Reading a nanobody interface with thymidine kinase, substitution by substitution

The target is thymidine kinase from unclassified Flavobacteriales, possibly a single domain of it: MLGRIEVITGCMFSGKSTELLRRLHDVDNKFILLKPMLDIRYSLDEVITHSGEKKSAFVVNNVSEIFNKVNNIKIIGIDEAQFFSHSIIEDCLKLKKLGCTVIIAGLNKDYLNEEFKSVYGLIDIADSTTKLYAICNRCKKPASRSHRLSNETSKIFLGHKDSYEPLCKKCYENVK

The starting binder is this nanobody, numbered sequentially along its chain: EVQLVESGGGLVQAGGSLRLSCVASGITLRYRMVAWYRQPPGNERDWVATIKDGILAYADSVKGRFTVSRDNAKNTLYLQMNSLEPEDTATYYCWDSYKDIWGQGTLVTVSS

A model of the two together, with the target as the first chain:
């Protein structure tokens, strides 16, 4: 039986990890949850939502590292997909062909509103995509932008929650 | 098939009240960011109120007068509108962020 690929995307603070965990719980109590090695903000081996909810996770460099674990567990969660290399796309297709349901949460754009290409590649092959919104920190409208509050200019800046704020499109353009 | 259907609009005198309903089918509103928008005649849609994960947010122009709520058992979003003003005249739409879908709208006309 062919599996499926679901993508949950949106800006920071939109609730992607919370939605990921909710979907994994709804499908089965037996699932594999993956976190990239790069994402160590709260716990090395746990997924932590912005509200503080925790769940144990496998910390991996590549999704392929769990291929030998999908014999009995067919539900795979992947958090912070933007931090995986492009190989994640092929790996998720392989999991789908093995009958896995793969539910993926990933940040779609960086603080300059530029794409994370691995996440867009996953969206392209997904059977469903859900875009989540935050609440704009300045005007309270639905927000789709991640604004960085520091002067750091790298594409990936693994800062604390207070280094970023969610903004709607209009407020984002006003502060750039 | 996913559908949002608004109702409860009509003609009301300034200072009056209305309650709008938005019934969803094909989706469950419980876990979603859902919102009310309104489009005054000749203008663009403007945000009114949002529910997200128990957080309620309101546009400044309606704060204190409007209340958004959700009945999960009926899969229905509500907008209670009190102390209506002529400036509240608009077609009111509900919006589901997950599917990026809109209802067809319900017209509210507030007379002086």
């Amino acid at each position: 039986m062919l599996g499926r690929i679901e993508v949950i995307t949106g800006c920071m603070f939109s609730g992607k990890s919370t939605e990921l965990l909710r979907r994994l719980h709804d499908v089965d109590n037996k699932f594999i949850l993956l976190k990239p090695m790069l994402d160590i903000r709260y716990s090395l081996d746990e997924v932590i939502t912005h509200s503080g909810e925790k769940k144990s996770a496998f910390v991996v460099n590549n999704v392929s590292e769990i291929f030998n674990k999908v014999n009995n567990i067919k539900i795979i969660g992947i958090d912070e997909a933007q931090f995986f290399s492009h190989s994640i796309i092929e790996d998720c297709l392989k999991l789908k062909k093995l009958g896995c349901t793969v539910i993926i949460a990933g940040l779609n754009k960086d603080y300059l509103n530029e794409e994370f290409k691995s996440v867009y590649g996953l969206i392209d092959i997904a059977d469903s995509t859900t875009k989540l919104y935050a609440i704009c920190n300045r005007c309270k409208k639905p927000a789709s932008r991640s604004h960085r509050l520091s002067n750091e200019t790298s594409k990936i800046f693994l800062g604390h929650k207070d280094s970023y704020e969610p903004l709607c499109k209009k407020c984002y353009e006003n502060v750039k | 098939e996913v559908q949002l259907v608004e109702s409860g609009g009509g003609l009301v005198q300034a200072g009056g009240s209305l309650r709008l309903s938005c019934v969803a089918s094909g989706i469950t509103l419980r876990y979603r960011m859902v919102a009310w928008y309104r489009q005054p005649p000749g203008n663009e849609r403007d945000w009114v109120a949002t529910i997200k994960d128990g957080i309620l947010a309101y546009a400044d122009s309606v704060k204190g007068r409007f209340t958004v709520s959700r009945d999960n058992a009926k899969n229905t979003l509500y907008l209670q509108m009190n102390s209506l003003e002529p400036e509240d005249t608009a077609t009111y739409y509900c919006w589901d962020s997950y599917k990026d879908i809109w209802g067809q709208g319900t017209l509210v006309t507030v007379s002086s």

All structures here are computed, and whether a substitution strengthens, weakens or maintains binding is a prediction, not a measurement.

What happens when the nanobody takes T50E in CDR2 along with S97R and Y98W in CDR3? The variant comes out far behind the starting design, our initial reference, in the prediction. Originally, Thr50 grazes the target's Pro142, Ser97 rests against its Tyr133, and Tyr98 hydrogen-bonds to its Glu19 while lying against that residue, Thr130 and Leu132. The variant has no reliable docked model. Larger side chains, two of them charged, may crowd this surface, but no single substitution can be blamed.

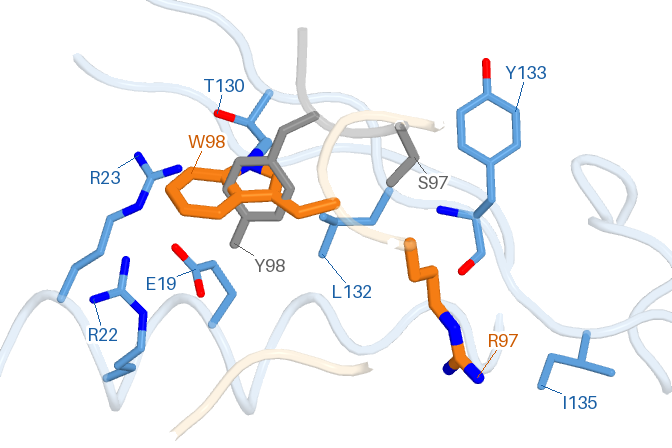
Y98W and S97R near the target's Glu19, Thr130, Leu132 and Tyr133, with old side chains gray, new ones orange and target residues blue. In every panel, a dashed line is a polar contact in that particular model; some don't hold up in repeat predictions, and the text doesn't count them.

How does Y31H, in CDR1, fare alone? It is predicted to be damaging. Histidine, like the tyrosine before it, lies against Arg22 on a target helix, and the binder's Met33 gains contact with the target's Ile135. However, the binder's Tyr98 loses Leu132 and Glu19, hydrogen bond included. The cost may come from this shift elsewhere in the interface more than from histidine's own fit.

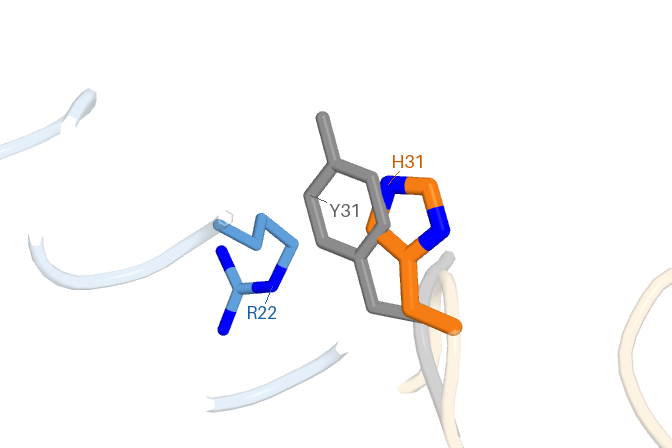
Y31H beside the target's Arg22.

What about A57Q, in CDR2? This substitution is predicted to be tolerated, leaving the variant about level with the reference. Alanine only brushes the target's Lys140, whereas the longer glutamine settles against both Lys140 and Ile135. Added contact need not bring added benefit, perhaps because a flexible, polar side chain is an indifferent partner for isoleucine. The starting design remains the reference.

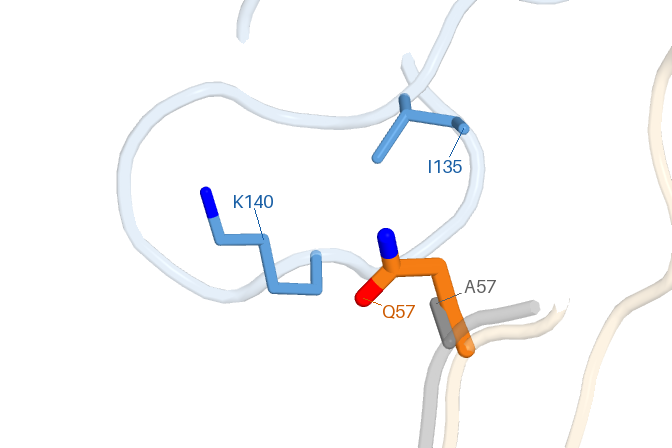
A57Q with the target's Ile135 and Lys140.

Suppose T50Q and I55L in CDR2 are combined with Y98K in CDR3: what follows? The prediction puts this variant far behind. In the reference, Thr50 skims the target's Pro142, Ile55 leans on its Ile135, and Tyr98 spans its Glu19, Thr130 and Leu132. No dependable placement emerges for the variant. Lysine could in principle pair with Glu19, but it lacks tyrosine's broad ring, and its effect cannot be separated from those of the other substitutions.

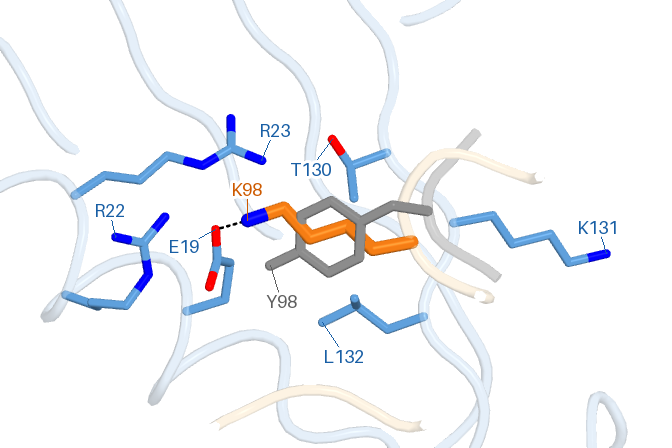
Y98K near the target's Glu19, Thr130 and Leu132.

What does A57Y do in CDR2? It comes out ahead in the prediction, and this variant becomes the reference. Where alanine grazed the target's Lys140, tyrosine lies against Ile135, while the binder's Ile55 gives up its own contact with that residue. Glutamine also reached Ile135, without benefit, so a rigid aromatic face probably covers this hydrophobic side chain better.

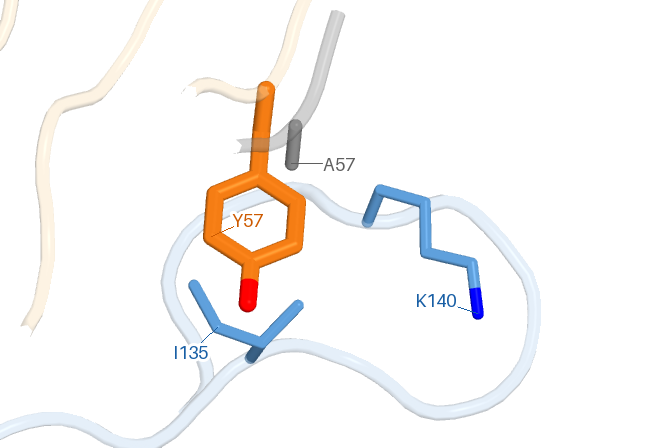
A57Y with the target's Ile135 and Lys140.

With Tyr57 in place, how do Y31W, Y57K and Y98W, spread over the three CDRs, fare together? The combination is predicted to be damaging. Trp31 sits against the target's Arg22, which Tyr31 only brushes in this reference. Lys57 keeps Ile135 and adds Lys140, bringing like charges close. Trp98 still meets Glu19 and Thr130 but loses the hydrogen bond and Leu132. Either charge repulsion or the poorer fit at position 98 could contribute.

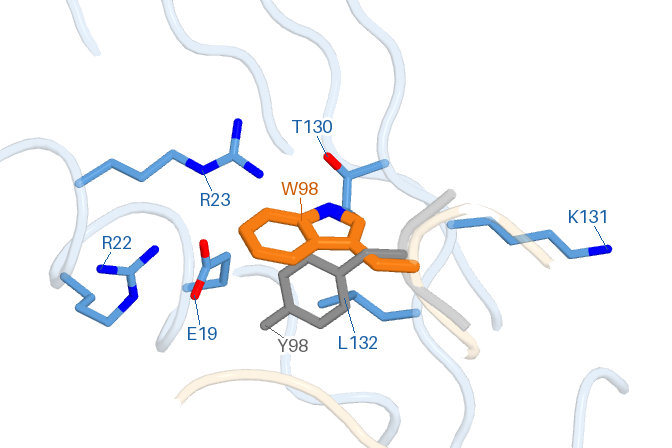
Y98W near the target's Glu19, Thr130 and Leu132.

What is the effect of K52R in CDR2 with S97F and Y98R in CDR3? This variant falls far behind in the prediction. The reference's Lys52 hydrogen-bonds to the backbone of Ser14 and Tyr133, both in target loops, and touches Ile135. Its Ser97 adjoins the target's Tyr133, and its Tyr98 bonds to Glu19. All these positions are disturbed at once, and the modelled complex is too uncertain to show new contacts. Arginine preserves lysine's charge but has a wider tip, which may or may not matter here.

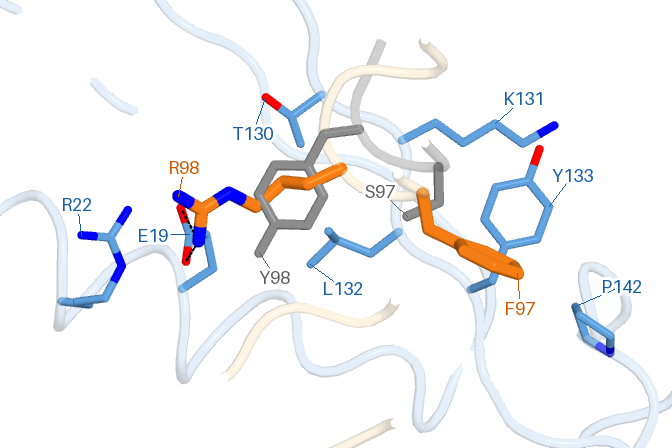
Y98R and S97F near the target's Glu19, Thr130, Leu132 and Tyr133.

Where do Y31N in CDR1 and S97E and Y98L in CDR3 leave the design? They are predicted to be severely damaging. Asn31 loses even the light touch on the target's Arg22. Glu97 keeps serine's contact with Tyr133, adds Leu132 and hydrogen-bonds to the Tyr133 backbone. But Leu98 retains only Thr130, and the binder's Trp95 comes away from the target's Pro142. The new hydrogen bond apparently cannot offset the losses around it.

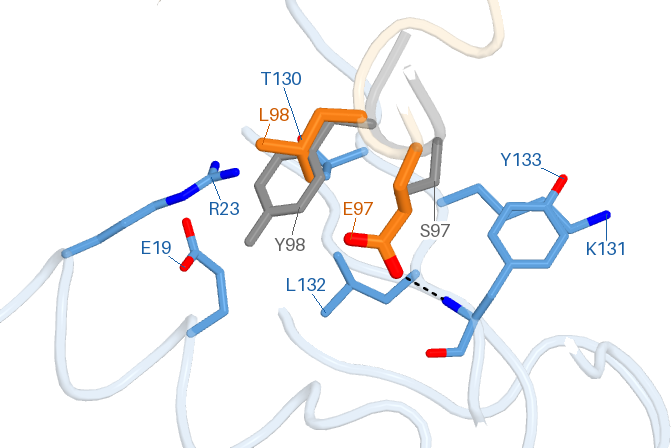
Y98L and S97E with the target's Glu19, Thr130, Leu132 and Tyr133.

And S97T by itself, in CDR3? The prediction shows essentially no change, so the reference stays. Threonine rests against the target's Tyr133 just as serine does. It keeps the hydroxyl and adds only a methyl group, for which there seems to be room.

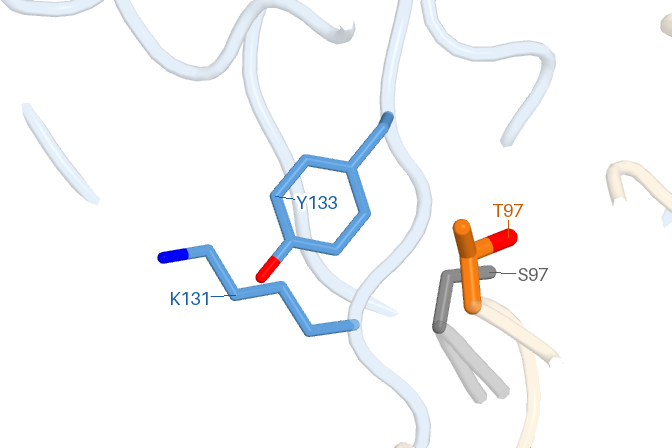
S97T beside the target's Lys131 and Tyr133.

How does Y98L behave without other substitutions? It comes out behind in the prediction. Leucine preserves contact with Thr130 and Leu132 on the target's strand, but neither touches Glu19 on the helix nor has a hydroxyl to bond with it. The neighboring binder residue Ser97 also loses the target's Tyr133. This isolated substitution suggests that hydrophobicity is not enough at position 98, where tyrosine offers both reach and a polar tip.

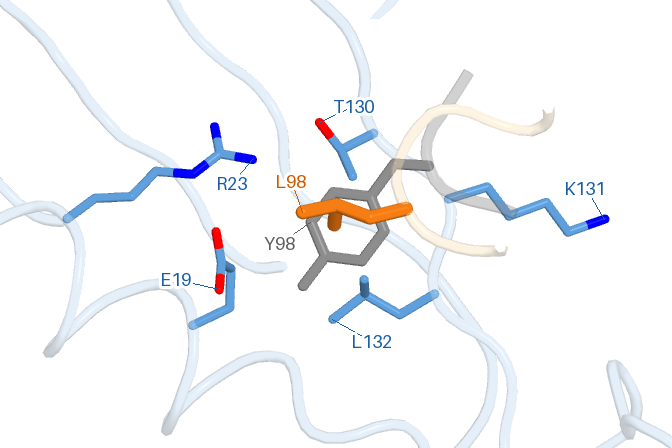
Y98L with the target's Glu19, Thr130 and Leu132.

What comes of D100S, further along CDR3? The substitution is predicted to be damaging. Aspartate and serine each make only glancing contact with the target's Tyr133, so the contacts do not explain the result. An effect on loop shape or overall charge is possible.

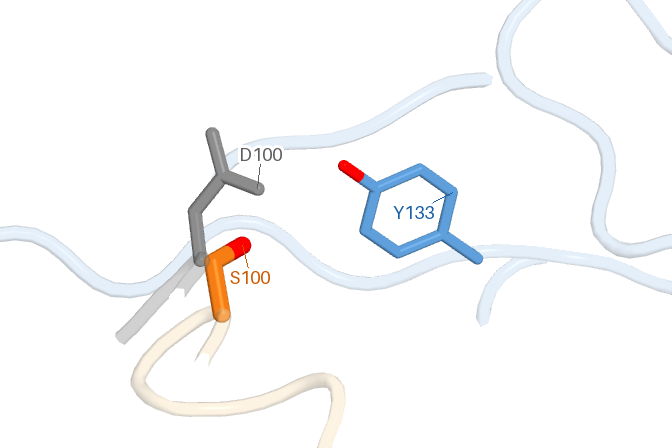
D100S near the target's Tyr133.

What if Y31H and R32H in CDR1 accompany L56K in CDR2? Together they are predicted to be advantageous, and all are carried into the new reference. His31 lies against the target's Arg22, which Tyr31 only grazed. Positions 32 and 56 have no stable contact with the target before or after. The closer fit to Arg22 may help, but Y31H alone was predicted to hurt the starting design. Its value may depend on its companions or on Tyr57, or the gain may come from the other substitutions.

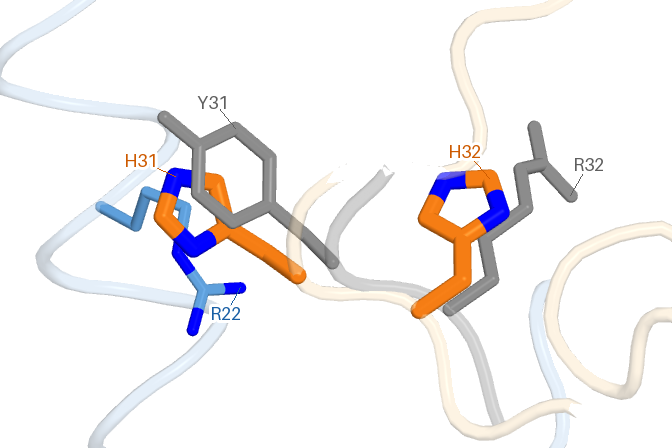
Y31H and R32H near the target's Arg22.

How does I55T in CDR2 work with S97T and K99D in CDR3? The variant comes out ahead in the prediction and takes over as the reference, with all three substitutions. Thr97 keeps serine's contact with the target's Tyr133, while neither the old nor the new residues at positions 55 and 99 consistently touch the target. The contacts therefore leave the gain unexplained. Since S97T alone was neutral earlier, a less hydrophobic position 55 or the charge reversal at 99 may be acting indirectly.

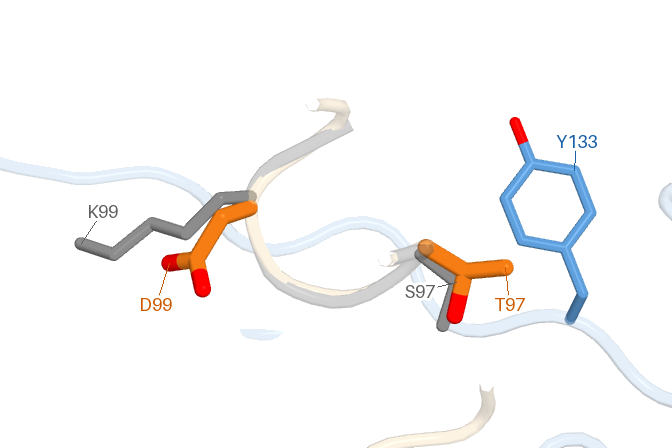
S97T and K99D near the target's Tyr133.

What does K52M mean for CDR2? The prediction places it behind the reference. Methionine keeps lysine's contact with the target's Ile135, and the binder's Met33 now reaches that residue too. But the hydrogen bonds to the backbone of the target's Ser14 and Tyr133 disappear. Methionine has a similar length but no amino group to donate to backbone carbonyls, so lysine's tip is probably what matters.

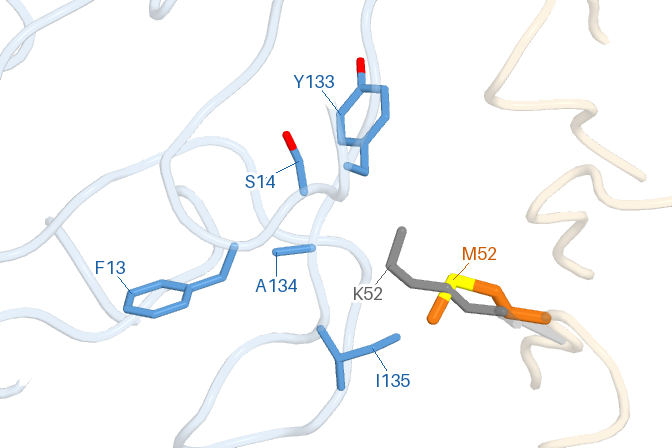
K52M with the target's Ser14, Tyr133 and Ile135.

How does T50I play out in the same loop? It is predicted to be damaging. Isoleucine presses against the target's Ile135 and Pro142, which threonine only skims, and the binder's Asp46 gains a salt bridge to the target's Lys141. Meanwhile, Trp47 in the nanobody framework loses Pro142. The extra bulk may nudge the target away from that tryptophan, at a cost the new contacts do not repay.

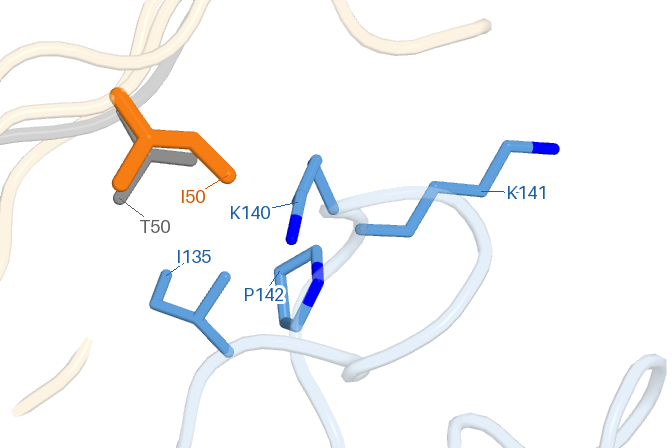
T50I with the target's Ile135, Lys141 and Pro142.

What results from H31Y and M33Y in CDR1 with W95I in CDR3? The variant lands far behind in the prediction. In the reference, His31 meets the target's Arg22, while Met33 and Trp95 both lie against its Tyr133 and Pro142. The variant yields no trustworthy binding arrangement. Enlarging one member of that pair while shrinking the other plausibly spoils their shared fit, though neither substitution is tested alone.

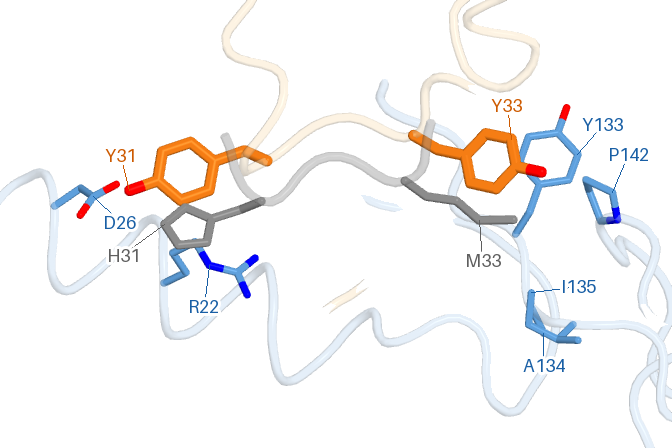
M33Y and H31Y near the target's Arg22, Tyr133 and Pro142, with the variant laid onto the earlier design's pose.

The best design overall carries Y31H, R32H, I55T, L56K, A57Y, S97T and K99D. It comes out far ahead of the start in the prediction, with a confidently modelled interface.

Its sequence is: EVQLVESGGGLVQAGGSLRLSCVASGITLRHHMVAWYRQPPGNERDWVATIKDGTKYYADSVKGRFTVSRDNAKNTLYLQMNSLEPEDTATYYCWDTYDDIWGQGTLVTVSS

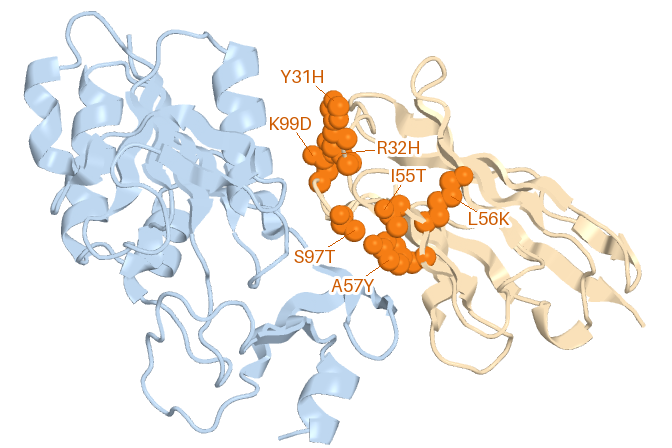
The final complex, with the target pale blue, the binder pale orange and side chains that differ from the start as orange spheres.

For this target, the predictions favor a hydrophobic and aromatic center: the binder's Met33 and Trp95 against the target's Tyr133 and Pro142, and Trp47 along its Lys140, Lys141 and Pro142. They favor lysine at binder position 52 to bond with the backbone of Ser14 and Tyr133, and an aromatic ring at 57 over Ile135. Tyrosine suits position 98, spanning the target's Glu19, Thr130 and Leu132, although its hydrogen bond to Glu19 is absent from the final model. Small serine or threonine fits at 97, and histidine at 31 can meet Arg22 in a suitable background.

The predictions argue against replacing Tyr98, removing the amino group of Lys52, enlarging Thr50 or changing Asp100 to serine. They also discourage altering several central positions at once, and trading established contacts for new ones simply because the new ones look attractive.